# Nanobody design review: a PepSY-like domain from a Chitinophagaceae bacterium

The starting design was a 116-residue nanobody modelled against the strands and adjoining loops of a beta-lactamase-inhibitor-like PepSY-like domain-containing protein from a Chitinophagaceae bacterium. All structures and outcomes here were computed, and none was tested experimentally.

Target sequence: MATVALTVSAFAADVNKVSYRAIKHFTAEFKAAENVKWEVKEQFTRARFMYDGIPMEIYYSTDGELIGTSRLVQFESLPTRALVSLKERYKGYDFAEVIYFEHAQEGTHFYITAIKDGIKKVLKVDTEGSVSVFTKY

Starting nanobody, numbered sequentially rather than by an antibody scheme: EVQLVESGGGLVQAGGSLRLSCAASGSISSFIAMGWYRQAPGKQRVVVASITSSGSTKYSNSVKGRFTISRDNAKNTVYLQMNSLKPEDTAVYYCWLYLLTPFEYWGQGTQVTVSS

Co-folded model of the target and the binder:
């Protein structure tokens, strides 16, 4: 059973550097998580994992407080107002995958990369359906 | 659009103080971390201080006890209070924003020069 594998994985790469608070929260919230890869950075801790076939990421502060989670979602998961707005304001653009970001304190936003003629824009969409340019590159 | 604009740099004598500001446009209330990096001439850019959106702070050993990072959510502004400045603190200071993977943003930098 994977229980022994989970304890053995505790000494892999970065996992033994992860705060107990983060581990406790993660294992309670995502019991069925698979392929969990931890990265401990100076500024935050990130876990990348699969949950029921969906690739997800979760972020913690260095002292183990939840900051947020993200996952890919379908374009059709955007609010109706945003779908209409994108079709009108970004006619001719291709849209890459949509990132659904749940921030623990500030709520949920979507981030979409819009591409036309090699120019990329990152768009931010709120739950009310408002679309704004977040960055270009 | 998100733009990070640094201010507050300049020339100061050793032992003096400066306060750097980083004004962010385009609503940054929802992010993983912000902070300050610096790059001295001929050196690599290194982290100075960071703050998560939950308020957790971290400092490099070289500035701990002398520098303080803080954030004003209402003004979308991050500050770096730099006290007891040393010539070794001379560098271009960059504001940094980590929104979430893969989105990471940098300001254009502000020069800090500490004379002996």
């Amino acid at each position: 059973m994977a229980t022994v594998a989970l304890t053995v994985s505790a000494f892999a790469a970065d996992v033994n550097k992860v705060s107990y608070r983060a581990i406790k929260h993660f294992t309670a919230e995502f019991k069925a998580a698979e392929n969990v890869k931890w990265e401990v950075k100076e500024q935050f801790t990130r876990a990348r994992f699969m949950y029921d076939g969906i690739p997800m990421e979760i972020y913690y502060s260095t002292d183990g407080e939840l900051i947020g989670t993200s996952r890919l979602v379908q374009f059709e998961s955007l609010p109706t107002r945003a779908l209409v707005s994108l079709k009108e304001r970004y006619k001719g653009y291709d849209f890459a995958e949509v990132i659904y970001f749940e921030h623990a304190q500030e709520g949920t936003h979507f981030y979409i990369t819009a591409i036309k003629d090699g120019i990329k824009k990152v768009l931010k969409v709120d739950t009310e359906g408002s679309v704004s340019v977040f960055t270009k590159y | 659009e998100v733009q990070l604009v640094e201010s507050g740099g300049g020339l100061v004598q050793a032992g003096g103080s400066l306060r750097l500001s980083c004004a962010a446009s385009g609503s940054i209330s929802s992010f993983i971390a912000m902070g300050w990096y610096r790059q001295a001439p001929g050196k690599q850019r290194v982290v100075v201080a960071s703050i998560t959106s939950s308020g957790s702070t971290k400092y490099s050993n070289s500035v701990k006890g002398r520098f303080t990072i803080s954030r004003d959510n209402a003004k979308n502004t991050v500050y770096l209070q730099m006290n007891s400045l040393k010539p070794e603190d001379t560098a271009v200071y960059y504001c940094w924003l980590y929104l979430l993977t893969p989105f990471e943003y940098w300001g254009q930098g502000t020069q800090v020069t500490v004379s002996s």

The binder's CDR3 lay across the strands, with Y98, L99, L100 and F103 covering a largely hydrophobic surface that included target F44, F101, Y111, V122 and F134. CDR1 set I32 against the same surface and hydrogen-bonded to target H103 and K124. CDR2 and the framework reached the target's E42 and Q43 loop, while binder V2 paired its backbone with that of target F134.

Each variant was compared with its parent sequence, the best design up to that point.

## T101S

Binder T101, in CDR3, hydrogen-bonded to target R46, E57 and Y59. With serine there, the design was a better predicted binder, and the change was carried forward.

S101 kept a backbone hydrogen bond to target Y59 but directed its hydroxyl to R48, and binder Y98 gained contact with Y59. Removing the methyl group may have let the hydroxyl settle more comfortably among these polar residues.

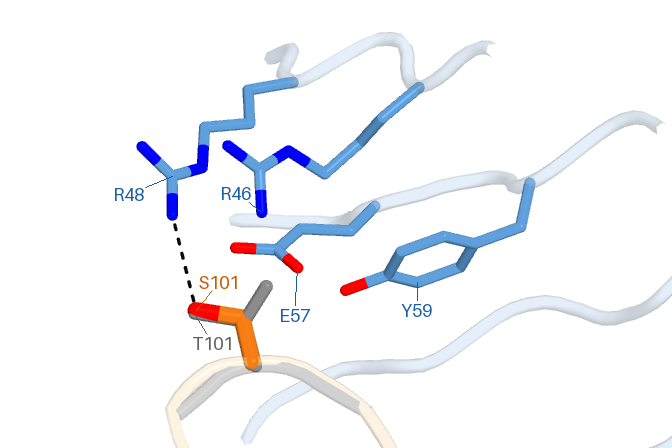
T101S, with the old side chain in gray, the new one in orange, and target R46, R48, E57 and Y59 in blue. Each close-up shows one of several predicted models, with close polar atoms joined by dashes; the text goes by what most predictions agree on, which may be fewer bonds.

## Y98L

Leucine replaced CDR3 residue Y98, which rested against target F44 and Y59 and hydrogen-bonded to R46. This variant was a poorer predicted binder and was dropped.

L98 retained only the F44 contact. Leucine is hydrophobic but has neither tyrosine's reach nor its hydroxyl, which probably accounted for the loss.

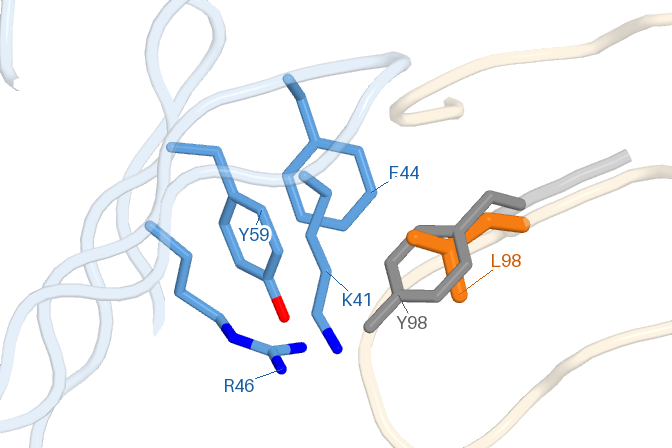
Y98L beside target F44, R46 and Y59.

## S53Q

In CDR2, S53 touched and hydrogen-bonded to target H103. Glutamine gave a better predicted binder, which became the parent sequence.

Q53 preserved those interactions and extended to target E106, so its extra length likely helped it cover the loop. Elsewhere, binder S29 gained hydrogen bonds to target H109 and K124, while binder T52 lost contact with target S61.

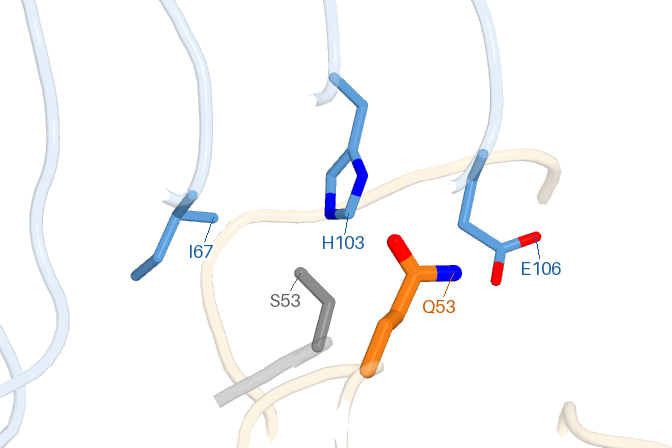
S53Q with target I67, H103 and E106.

## I32Y

CDR1 residue I32 nestled among target F44, Y59, I67 and F101. Changing it to tyrosine produced a far poorer predicted binder, so isoleucine stayed.

The variant could not be placed reliably on the target, leaving no new contacts to interpret. A long ring with a polar tip may simply not have fitted this hydrophobic site.

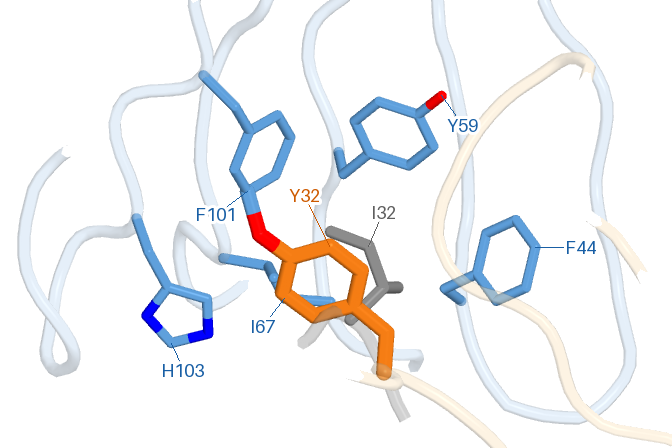
I32Y among target F44, Y59, I67 and F101.

## Y98Q

This change put glutamine in place of binder Y98, the partner of target F44, R46 and Y59. The result was a much poorer predicted binder and was set aside.

Q98 touched only F44, and binder V2 and I28 lost contacts with target F134. Although glutamine can form hydrogen bonds, it apparently substituted for neither the ring nor the bond to R46.

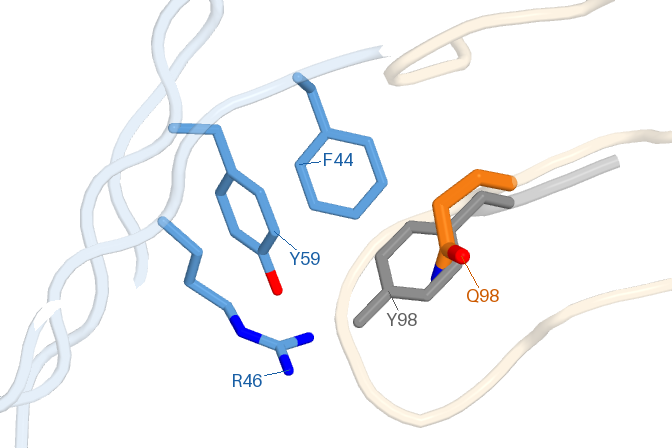
Y98Q near target F44, R46 and Y59.

## Y98W

Tryptophan was tried at the same position, where tyrosine lay against target F44 and Y59 and bonded to R46. It made a far poorer predicted binder, and Y98 remained.

W98 touched both rings and hydrogen-bonded to Y59, but not to R46. Binder S101 also switched from target R48 to R46. Leucine, glutamine and tryptophan all lacked tyrosine's bond to R46, suggesting that the site favored a ring with a well-placed hydroxyl.

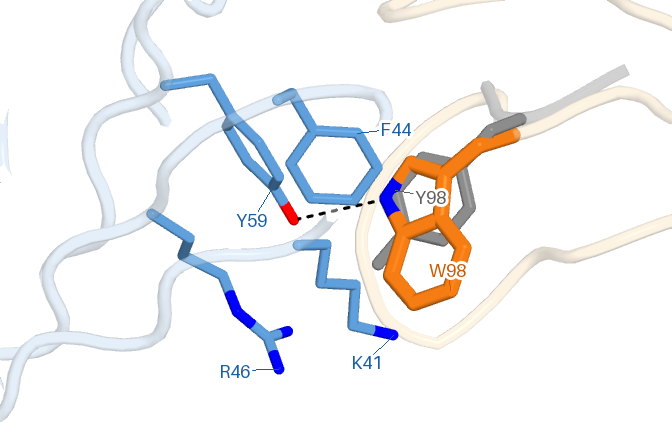
Y98W alongside target F44, R46 and Y59.

## F31D + L99I

F31 in CDR1 bonded through its backbone to target H103, and L99 in CDR3 leaned on target Y111 and F134. With aspartate and isoleucine in their places, the variant was a much poorer predicted binder and was not kept.

Both new residues retained those partners, so the contacts did little to explain the result. The added charge or isoleucine's different branching could have been responsible.

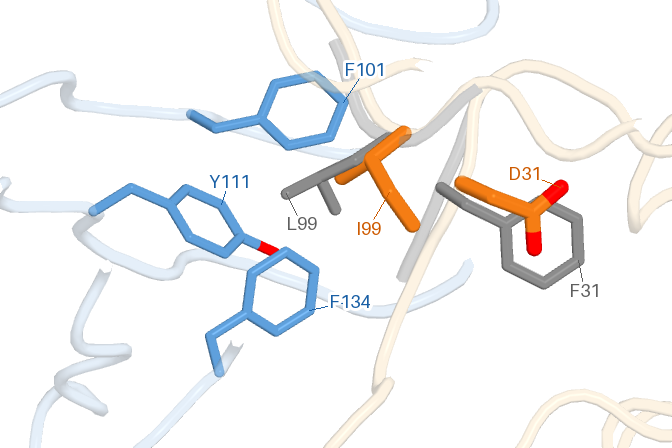
F31D + L99I with target F101, Y111 and F134.

## Q53H + L100S

Binder Q53 engaged target H103 and E106, while L100 in CDR3 covered target F101 and Y111. Histidine and serine together yielded a far poorer predicted binder, leaving the parent sequence unchanged.

H53 still touched the loop but hydrogen-bonded to E106 instead of H103. S100 lost Y111, and CDR1 lost bonds to target H109 and K124. A small polar residue plausibly covered the aromatic patch badly, although neither change was tested alone.

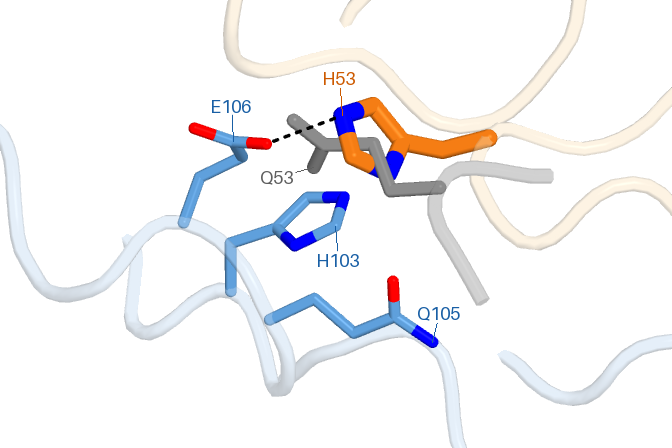
Q53H next to target H103, Q105 and E106.

## S27F + I28S

In CDR1, S27 hydrogen-bonded to target K124 through its side chain and backbone, and I28 touched target F134. Reversing this polar and hydrophobic pattern gave a much poorer predicted binder, which was discarded.

The positions traded partners, with F27 meeting F134 and S28 meeting K124. The hydrogen bonds from position 27 disappeared, as did those from binder S29 to target H109 and K124. Losing that network probably outweighed the new contacts.

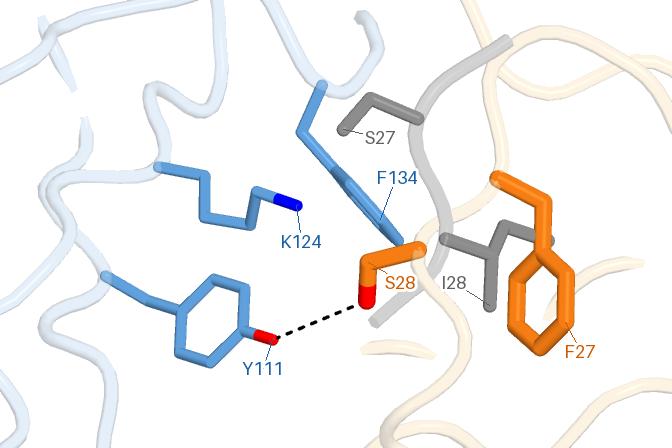
S27F + I28S beside target Y111, K124 and F134.

## S101P

Proline replaced binder S101, whose hydroxyl bonded to target R48 and whose backbone bonded to Y59. A far poorer predicted binder resulted, and serine was retained.

P101 touched Y59 without making either bond, and binder V2 came away from target F134. Proline has no hydroxyl or backbone NH, and its rigidity may also have shifted how CDR3 sat.

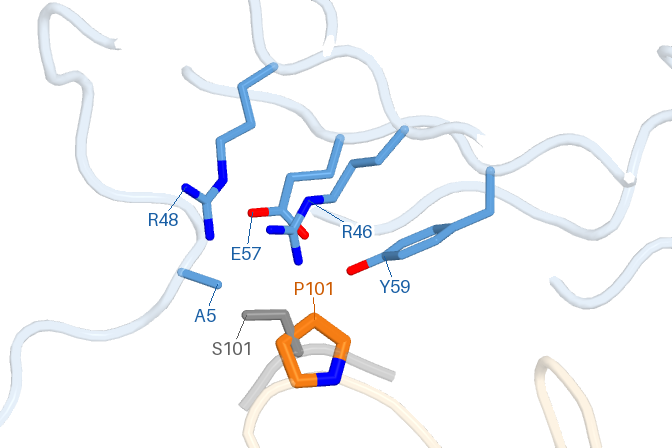
S101P with target R46, R48, E57 and Y59.

## S56R + S101I

S56 in CDR2 only grazed target S61, D63 and E65, whereas binder S101 bonded to target R48 and Y59. The variant carrying arginine and isoleucine was a much poorer predicted binder and went no further.

No dependable binding arrangement emerged. Trouble with isoleucine would fit a preference for a small hydroxyl-bearing residue at 101, but the arginine could also have contributed.

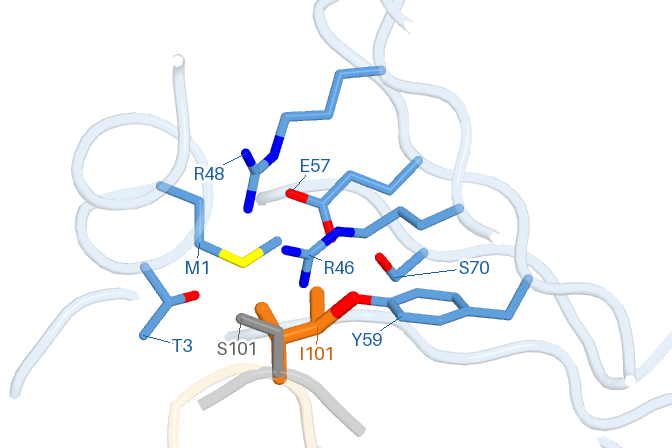
S101I near target R46, R48, E57, Y59 and S70.

## W96N + L100I

Both changes fell in CDR3, where W96 touched target Q43 and F44, and L100 touched target F101 and Y111. Together they made a better predicted binder, and both entered the parent sequence.

N96 hydrogen-bonded to Q43. I100 kept leucine's partners and added target Y59, S70 and I99. Binder A33 and Y37 also closed against Q43, although Y98 lost its Y59 contact. A polar partner for Q43, fuller hydrophobic coverage or both could explain the gain.

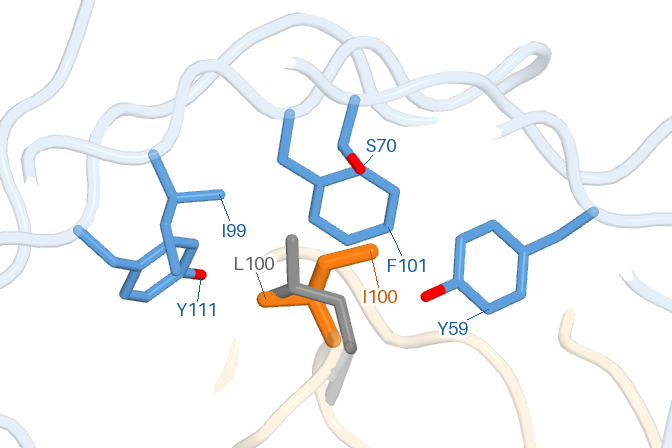
L100I among target Y59, S70, I99, F101 and Y111.

## L99F + I100L

Binder L99 lay against target Y111 and F134, and I100 spanned target Y59, S70, I99, F101 and Y111. Enlarging the first and returning the second to leucine produced a far poorer predicted binder, so neither change was adopted.

F99 kept the same partners, but L100 reached only Y59 and F101, and binder V2 lost its pairing with F134. Leucine had been tolerated at 100 earlier, so the bulkier F99 may have displaced its neighbors, though its effect was not isolated.

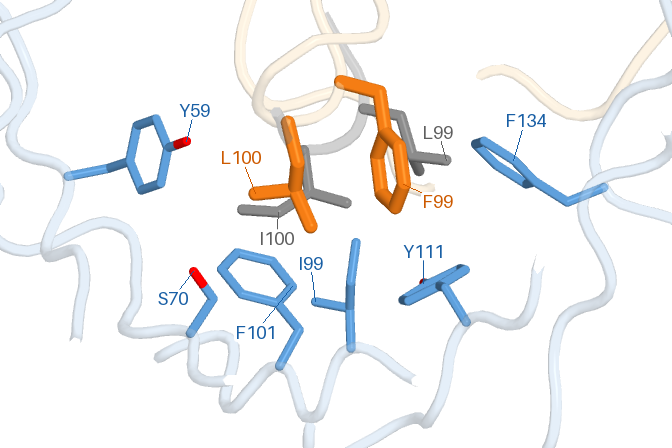
L99F + I100L with target Y59, I99, F101, Y111 and F134.

## S30F

CDR1 residue S30 touched target H103 and E106 and hydrogen-bonded to H109. The phenylalanine variant was a much poorer predicted binder and was dropped.

F30 reached further, to target F101 and Y111, but lost the H109 bond. Binder S27 and S29 also lost bonds to target K124 and H109, respectively. The extra contact apparently could not repay the disruption of this polar network.

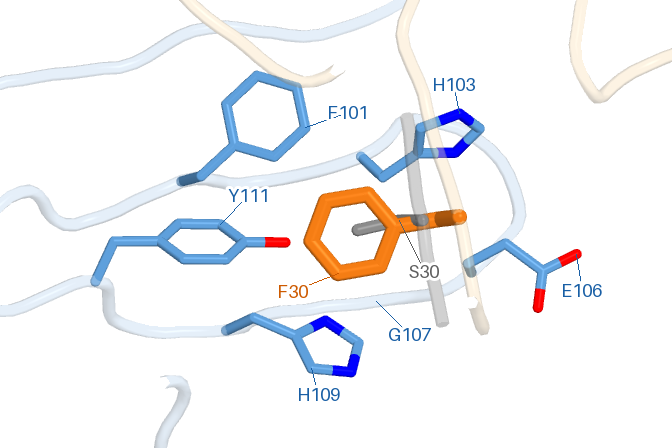
S30F beside target F101, H103, E106, H109 and Y111.

## S50D

Aspartate replaced S50, a CDR2 residue resting against target Q43. This was a far poorer predicted binder, and the parent sequence stood.

D50 still touched Q43, but binder T52 lost contact with target I67, and binder S56 lost its bond to target D63. Burying a negative charge near target E42 may have been unfavorable.

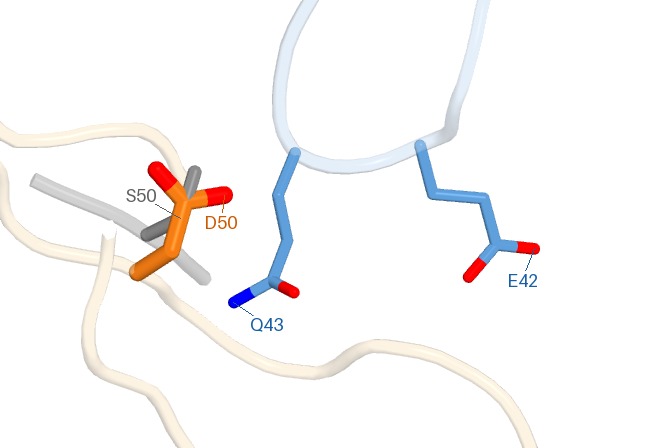
S50D next to target E42 and Q43.

## S53Q + W96N + L100I + T101S

The best design combined these four changes and was a far better predicted binder than the start, with a confidently modelled interface.

Final sequence: EVQLVESGGGLVQAGGSLRLSCAASGSISSFIAMGWYRQAPGKQRVVVASITQSGSTKYSNSVKGRFTISRDNAKNTVYLQMNSLKPEDTAVYYCNLYLISPFEYWGQGTQVTVSS

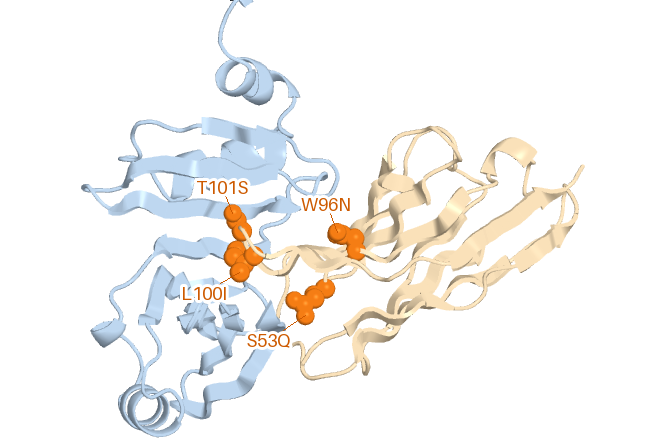
The final complex, with the target in pale blue, the binder in pale orange and the side chains changed from the start as orange spheres.

## What the predictions favored

The predictions favored a closely fitted hydrophobic center, with binder I32, L99 and I100 over the target's aromatic strands. Beside it, tyrosine at 98 linked target F44 and R46, and serine at 101 reached target R48. Binder V2, F103 and Y105 extended the interface toward target V122 and F134 but were never varied.

Around that center, neutral polar side chains fared best: serines at 27, 29 and 30 facing target H109 and K124, glutamine at 53 for target H103 and E106, and serine at 50 and asparagine at 96 beside target Q43. N96 and I100 were supported only as a pair.

The predictions argued against large rings at binder positions 30 and 32, replacing Y98, proline at 101 and a negative charge at 50. Many of the much poorer variants also lost CDR1 bonds to target K124 or the V2 contact with target F134, so a new local contact was of little value when these were disturbed.